Designing a minibinder against a YigZ family protein

This site on a YigZ family protein asks a binder to do two kinds of chemistry at once. A strand edge offers backbone hydrogen bonds, which need precise geometry, while the surrounding surface mixes aromatic and aliphatic side chains with charged ones that are costly to strip of water.

The target sequence is: MAVFEPYLVPAADAGFEEEIKKSRFITYLAHTASIEAAKAFVQQIKTKHSDARHNCWAFVAGRPSDSMMWGFSDDGEPSGTAGKPILAQLTGCGVGEITAVVTRYSGGIKLGTGGLVKAYGGGVQQALTVLQTKEKIITSELSLSCEYNQVSLVETLLTEYSGIQLHAEYGHQVDMILELDNRDVEAFSAKLKNRSGGRIIPTSDLDK

The starting 76-residue minibinder is: QDESLPGAEELSPEEFLSLLFDAFLDDDDDDDDDDFFEDFFFRFLRFFYRLFGNHDLRVYVTRDDDGNYDFYIRRR

Folding the sequences together gives this model.
């Protein structure tokens, strides 16, 4: 059930920058659809800010509630003071496939453990408030055969579910491959079967 | 499966928690951030309970050239 629910991912990069006790904290958020993309983004920021002593980071590699992998790093800050607060913000925001990097240029004033946690987590929280998101929809392919006089029925119903036709082959019957939201597969199939008098029974790539 | 984690060492849950909680045991200059720190601490505990309440999770650590630790949490 939860595997097929859409989830939010970043639609564009976002950031936030602030100064706290003379330290400059620069937060970067990006959409990273894979572990490799997350690592590449971290390296990109580390290269951009090679003069900074700390480029702390965290990522969620998949859906926000049930990712296959997470990562974080304190990158020279005291253990647990940077990467962990960053990750906590990412896992609590409802957005997946996201990497955050926070670059710190120290101003020579010690912030303490609580101050660091607040700075790193707070910067990510602020960047998240301006992050544009988009819905990632998990889709499935449906295969069916219908008569020529049934094509408009299939097309009309597909449009009602905002699905798309991937392929149609016109032979003795019309063989169609459709794509629609996983959550709609059962309802679409049942309605199509009903409206076709049982003549059209789609087969899904979700079928075990 | 671990092609993305070359050189990583797997940590037990106890080792992972020990490394993370050592930073919160350091004596430090306090200021008026106590409420914010407590909120993050409880969010962190909730995150941990979700991670370790599911026995399918594994934790890995790598060291970079500067000796810093990078942590990875992977669902089996």
């Amino acid at each position: 059930m939860a595997v097929f629910e859409p989830y939010l991912v970043p639609a564009a990069d976002a950031g936030f920058e602030e100064e706290i006790k003379k330290s400059r904290f620069i937060t970067y958020l990006a959409h990273t659809a894979s572990i490799e993309a997350a690592k590449a983004f971290v390296q990109q920021i580390k290269t951009k800010h090679s003069d900074a002593r700390h480029n702390c980071w965290a990522f969620v590699a998949g859906r926000p509630s049930d990712s296959m992998m997470w990562g974080f790093s304190d990158d020279g800050e005291p253990s647990g003071t940077a990467g962990k607060p960053i990750l906590a913000q990412l896992t609590g925001c409802g957005v997946g496939e996201i990497t955050a990097v926070v670059t710190r240029y120290s101003g020579g004033i010690k912030l303490g453990t609580g101050g660091l946690v607040k700075a790193y987590g707070g910067g990510v929280q602020q960047a998240l408030t301006v992050l544009q998101t988009k819905e990632k929809i998990i889709t499935s392919e449906l295969s069916l055969s219908c008569e020529y006089n049934q094509v408009s029925l299939v097309e009309t119903l597909l449009t009602e579910y905002s699905g798309i036709q991937l392929h149609a082959e016109y032979g003795h019957q019309v063989d169609m491959i459709l794509e629609l939201d996983n959550r709609d597969v059962e309802a679409f199939s049942a309605k199509l079967k009903n409206r076709s008098g049982g003549r059209i029974i789609p087969t899904s790539d979700l079928d075990k | 499966q671990d092609e993305s984690l070359p050189g990583a060492e797997e940590l037990s849950p106890e080792e992972f928690l020990s490394l993370l909680f050592d930073a919160f045991l350091d004596d430090d200059d306090d200021d008026d951030d106590d409420d914010f720190f407590e909120d993050f601490f409880f969010r962190f505990l909730r995150f941990f309970y979700r991670l370790f309440g599911n026995h399918d999770l594994r934790v890995y650590v790598t060291r970079d050239d500067d000796g810093n630790y990078d942590f990875y949490i992977r669902r089996r």

All structures and binding outcomes here are predictions from a modeled interface, with nothing measured.

At the start, the binder's second strand pairs with the target's strand edge at W70 and F72. Its first helix lies against target F72, S79 and K84, and its second reaches target P85, L87 and V117. Each design mutates the current lead, meaning the best design so far, and its mutations are kept only if it improves on that lead.

The first design is A23L+D70S. Binder A23, in the first helix, rests on target S79, while D70, in the second strand, lies against target W57 and hydrogen-bonds to S73. The variant is predicted to engage the target less strongly than the current lead. The binder shifts, its L23 only grazes target S79, and its S70 keeps the W57 contact without the hydrogen bond. Serine may be too short to reach, though either mutation could be responsible.

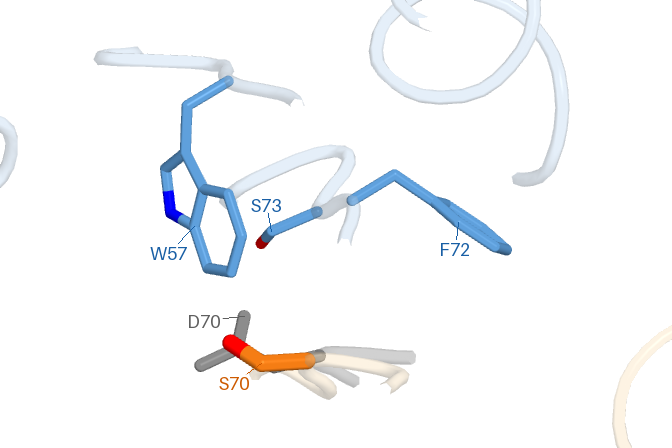
D70S near target W57, F72 and S73, with the old side chain gray, the new one orange and target residues blue. In every panel, a dashed line is a polar contact in that particular model; the text follows the consensus of the predictions, so the two can differ.

F47M changes a second-helix ring that touches target L87. Next to the current lead, this variant is expected to bind about equally well. The methionine merely brushes target A88, so the ring's contact seems dispensable in this pose.

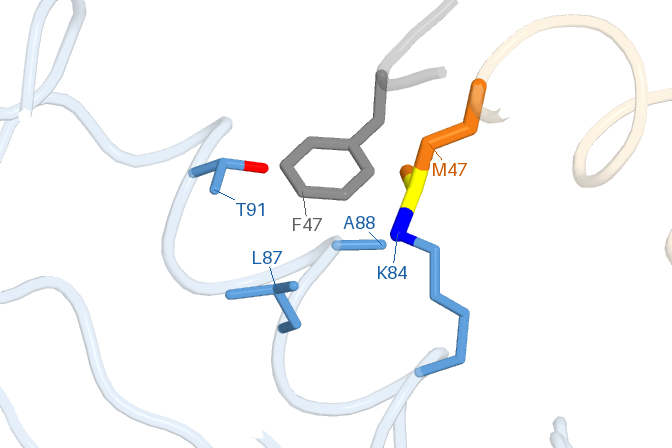
F47M near target K84, L87, A88 and T91.

S4E+Y69L+I73Y alters a loop and the second strand. Binder S4 makes a backbone hydrogen bond to target K39, Y69 skims target S73 and D74, and I73 both pairs with and leans on target W70. The combination is predicted to be unfavorable for binding. No reliable pose emerges, so contacts cannot tell us which mutation is at fault.

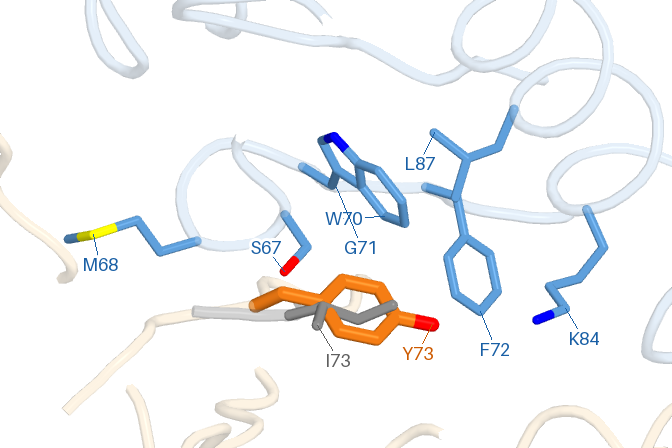
I73Y amid target residues including W70, F72, K84 and L87.

I73F changes only that isoleucine beside target W70. Applied to this binder, it is predicted to be detrimental. The new ring touches target W70 and F72, but binder R75 loses its backbone pairing with target M68, and binder L5 leaves target M69. A bulky ring here may disturb the strand's end, which would also fit the result with tyrosine.

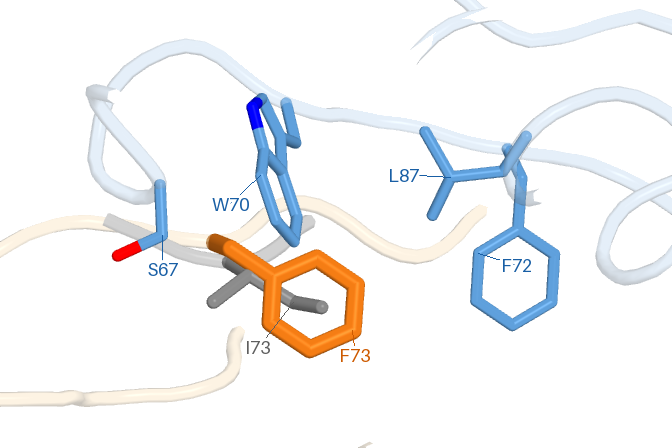
I73F near target S67, W70, F72 and L87.

L19R replaces a first-helix leucine that makes a backbone hydrogen bond to target S79. Predicted binding after this mutation is reduced. The arginine hardly touches S79, and the hydrogen bond is gone. Arginine has the same backbone atoms, so the loss may reflect a small change in how the helix sits.

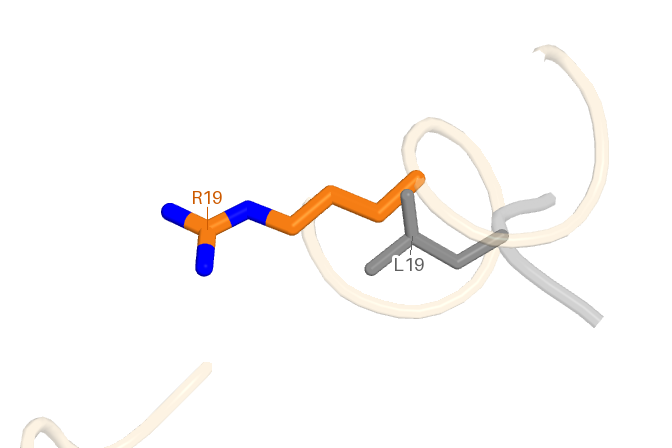
L19R, with no target residue close enough to be drawn.

In D33Y+R74K+R75A, binder loop residue D33 starts out salt-bridged to target K118, and R74 lightly touches target I35, M68 and M69. Binder R75, ending the second strand, bridges to target D66 and pairs with M68. The modeled variant engages the target about as strongly as the current lead. Binder Y33 grazes target T113, K74 settles on target M69, and A75 retains the pairing and packing with M68. The lost salt bridges may be worth little, as is common where water competes.

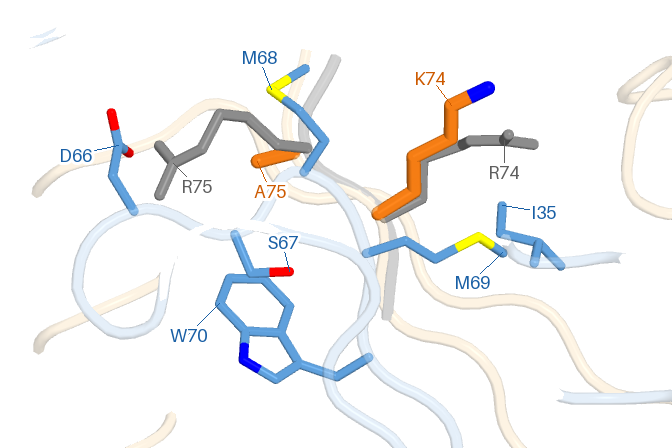
R75A and R74K near target I35, D66, M68 and M69.

F71L changes the middle of the second strand, where binder F71 meets target F72 through both backbone hydrogen bonding and packing. Next to the current lead, the variant is predicted to bind far worse. It has no dependable pose. Leucine is still hydrophobic, so the ring's size and flat shape probably help hold the paired strands together.

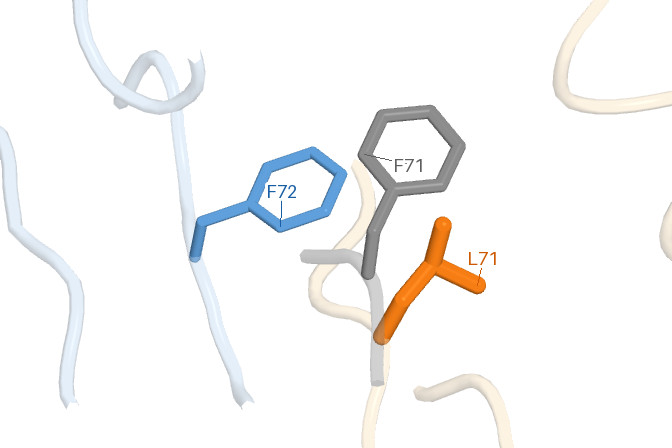
F71L beside target F72.

D33Y+N68L replaces the binder's partner for target K118 along with N68, a second-strand residue lying against target D75. The pair is computed to be unfavorable for binding, and the binder cannot be placed with confidence. D33Y is tolerated in the earlier combination, which points toward N68L without proving it. Leucine would be a poor companion for a carboxylate.

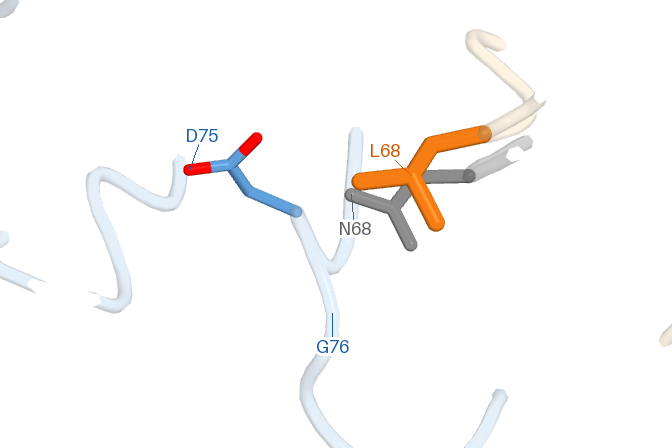
N68L near target D75 and G76.

S4A+L20N+R75P touches three regions. Binder S4 bonds to target K39, L20 in the first helix rests on target F72 and K84, and R75 engages target D66 and M68. Together the mutations are predicted to be beneficial, and this design becomes the current lead. In a shifted pose, binder A4 keeps its bond and adds target I35, N20 hydrogen-bonds to target K84, and P75 stays against M68 without the salt bridge or backbone bond. Binder F37, F40 and F47 gain target T81, A88 and W70, respectively. Better seating of the second helix may explain the gain, but no single mutation can claim it.

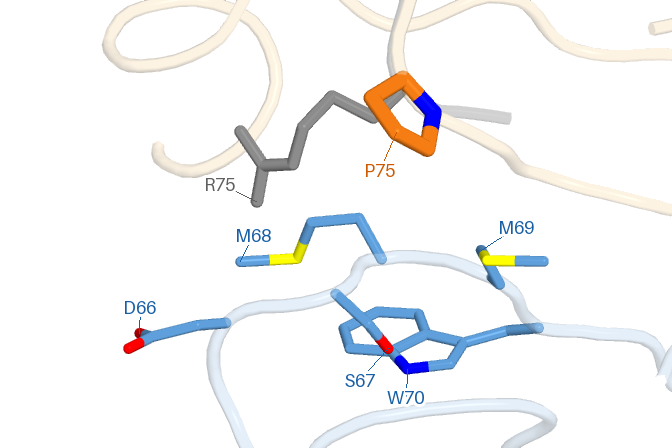
R75P near target D66, S67, M68, M69 and W70.

F40D replaces a second-helix ring nestled among target K84, P85, A88 and V117. Predicted binding after the change is reduced. Aspartate only brushes V117, binder N20 loses its hydrogen bond, and binder F37 comes away from target T81 and V117. A short, charged side chain probably cannot cover this largely nonpolar patch.

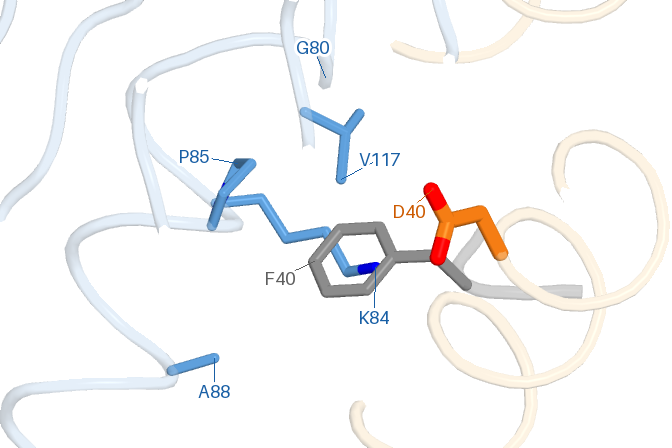
F40D near target G80, K84, P85, A88 and V117.

Y72F removes the hydroxyl from a second-strand tyrosine lying on target K39, W57 and F59. The variant is expected to engage the target about as strongly as the current lead. The ring keeps W57 and F59 while losing K39, suggesting that the hydroxyl adds little.

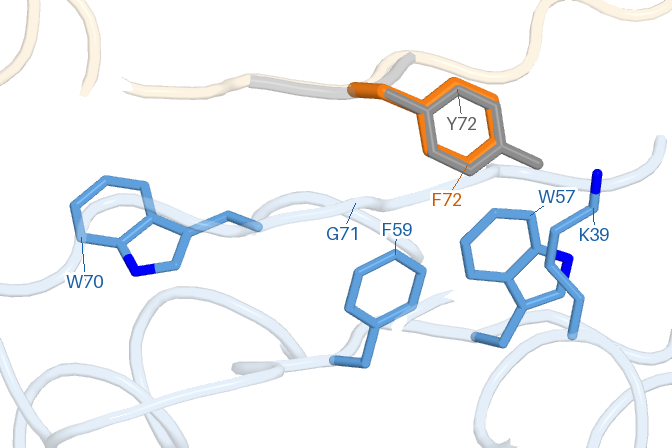
Y72F near target K39, W57 and F59.

Y69F makes the same substitution at a binder residue that only skims target F72, S73 and D74. Compared with the current lead, it is predicted to bind about equally well. Phenylalanine just reaches S73, consistent with a position at the margin of the interface.

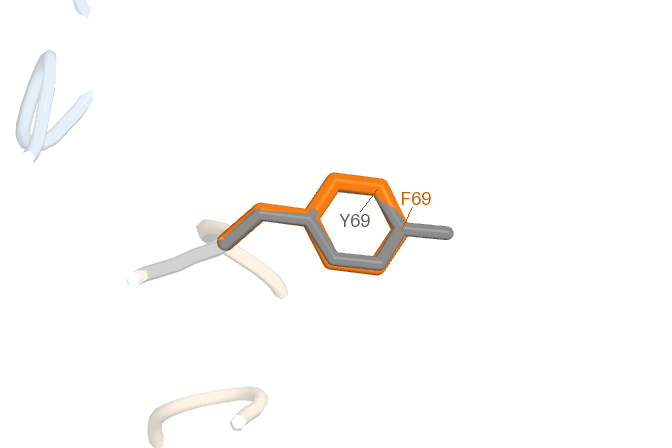
Y69F, with no target residue near enough to appear.

E3H+F40I changes a binder loop residue barely in reach of target E36, plus the ring on target K84, P85, A88 and V117. The pair is predicted to be strongly unfavorable. The pose shifts, binder H3 remains peripheral, and I40 retains only V117. The smaller, branched side chain is the likelier cause, although it is not tested alone.

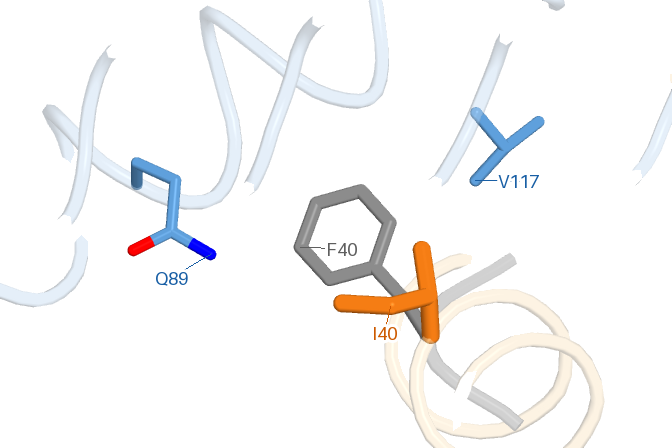
F40I near target Q89 and V117, with the old binder laid onto the new pose.

D33S+F40Y+D70N revisits that ring, along with binder D33, which contacts target G114, G115 and K118, and binder D70, which contacts target W57 and S73. Applied to the current lead, the set is predicted to be detrimental. Binder S33 keeps only glancing contacts, Y40 holds P85 and V117 but loses K84 and A88, and N70 preserves the aspartate's contacts. A hydroxyl may suit the nonpolar patch poorly, but the effects cannot be separated.

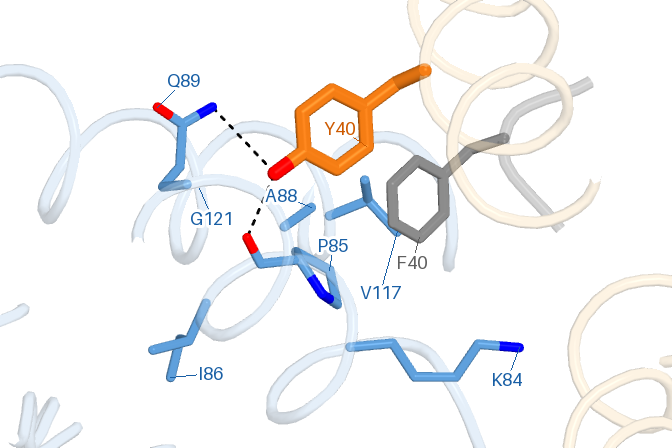
F40Y amid target residues including K84, P85, A88 and V117.

A23L now comes alone, at a first-helix alanine that only grazes target S79 in the current lead. Predicted binding is improved, and the mutation is carried forward. Leucine also just grazes S79, and binder R74 loses a backbone bond to target M68, so the contacts do not explain the gain. The result casts suspicion on D70S in the first design, although the rest of the binder has since changed.

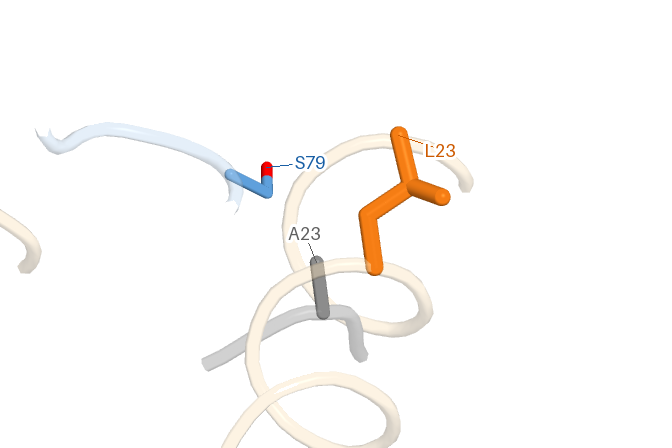
A23L beside target S79.

In F48I+N68K+Y72F, binder F48 in the second helix begins against target W70. Binder N68 touches target D75 and bonds to the G76 backbone, and Y72 lies on target K39, W57 and F59. The variant is predicted to engage the target far less strongly than the current lead. The pose moves, binder I48 has no steady contact, and K68 gains a salt bridge to D75 but lacks the G76 bond. Y72F keeps its contacts and was neutral alone, so the other mutations are likelier causes.

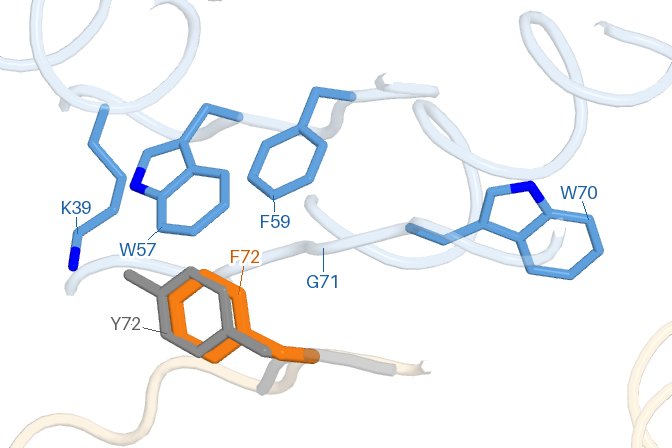
Y72F with target K39, W57, F59, W70 and G71.

D27A+F36Y alters both helices. Binder D27 touches target P78 and hydrogen-bonds to the S79 backbone, while F36 covers target G114, V117 and K118. Next to the current lead, the variant is predicted to bind better, and it takes over as lead. Binder A27 rests on P78 and S79, and Y36 keeps the same partners. Removing a charge from a very acidic stretch might help, but the contacts offer no clear explanation and neither mutation is isolated.

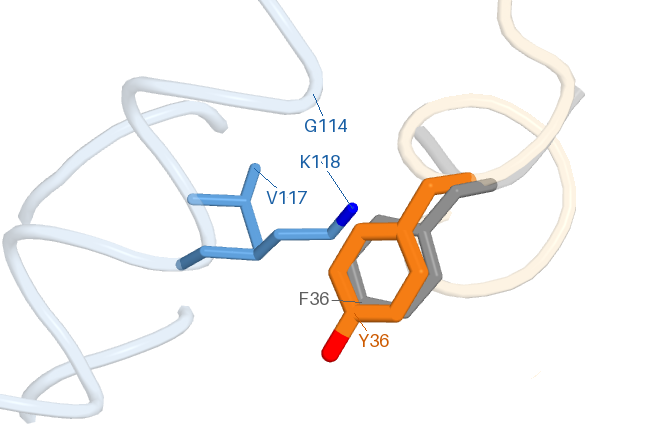
F36Y near target G114, V117 and K118.

H55M+N68H+P75A changes binder loop residue H55 and strand residue P75, both against target M68, along with N68 beside target D75 and G76. The combination is computed to be unfavorable for binding. Binder M55 brushes target S67, A75 pairs with the S67 backbone, and H68 hydrogen-bonds to D75 instead of G76. Binder A27 also leaves target P78 and S79. The lost packing may outweigh the new bonds.

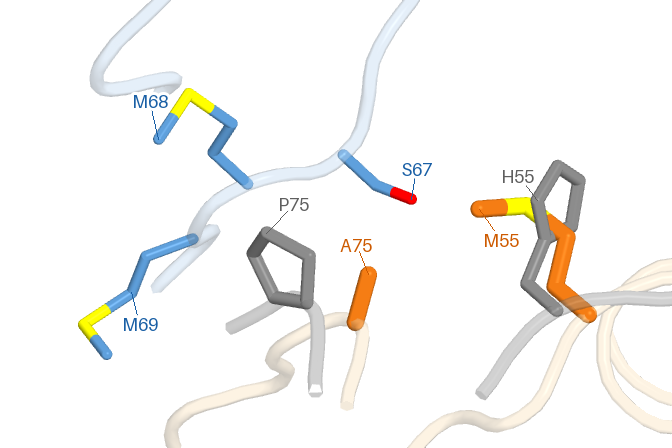
P75A and H55M near target S67, M68 and M69.

The best design overall is therefore S4A+L20N+A23L+D27A+F36Y+R75P. Its interface is modeled with confidence, and it is predicted to bind far better than the starting binder.

Its sequence is: QDEALPGAEELSPEEFLSLNFDLFLDADDDDDDDDYFEDFFFRFLRFFYRLFGNHDLRVYVTRDDDGNYDFYIRPR

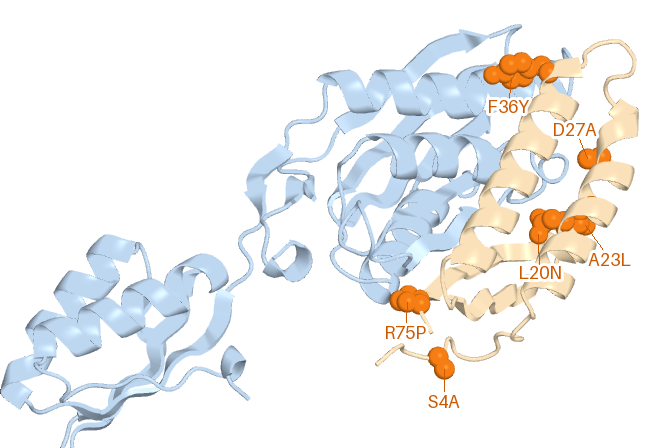
The final complex, with the target pale blue, the binder pale orange and side chains that differ from the start as orange spheres.

The predictions favor a binder that pairs a strand with target W70 and F72 and supports it with well-fitted side chains. That means phenylalanine rather than leucine at binder position 71, isoleucine rather than a ring at 73, and either tyrosine or phenylalanine at 72 to cover target W57 and F59. In the binder's second helix, they favor phenylalanine at 40, against target K84, P85, A88 and V117. Every design with a charged, smaller or hydroxyl-bearing residue there falls behind. Binder rings at 36, 37, 44, 47 and 48 extend this surface, although methionine is tolerated at 47 in the starting pose.

Around that core, the predictions favor leucine at binder position 23, while the remaining evidence comes from combined mutations. It supports binder N20 toward target K84, binder N68 toward the target G76 backbone, and a residue at binder position 70 that can hydrogen-bond to target S73. Salt bridges from binder positions 33 and 75 appear dispensable. The changes to avoid are those that give up close aromatic packing, even when the resulting design offers a new charge pair.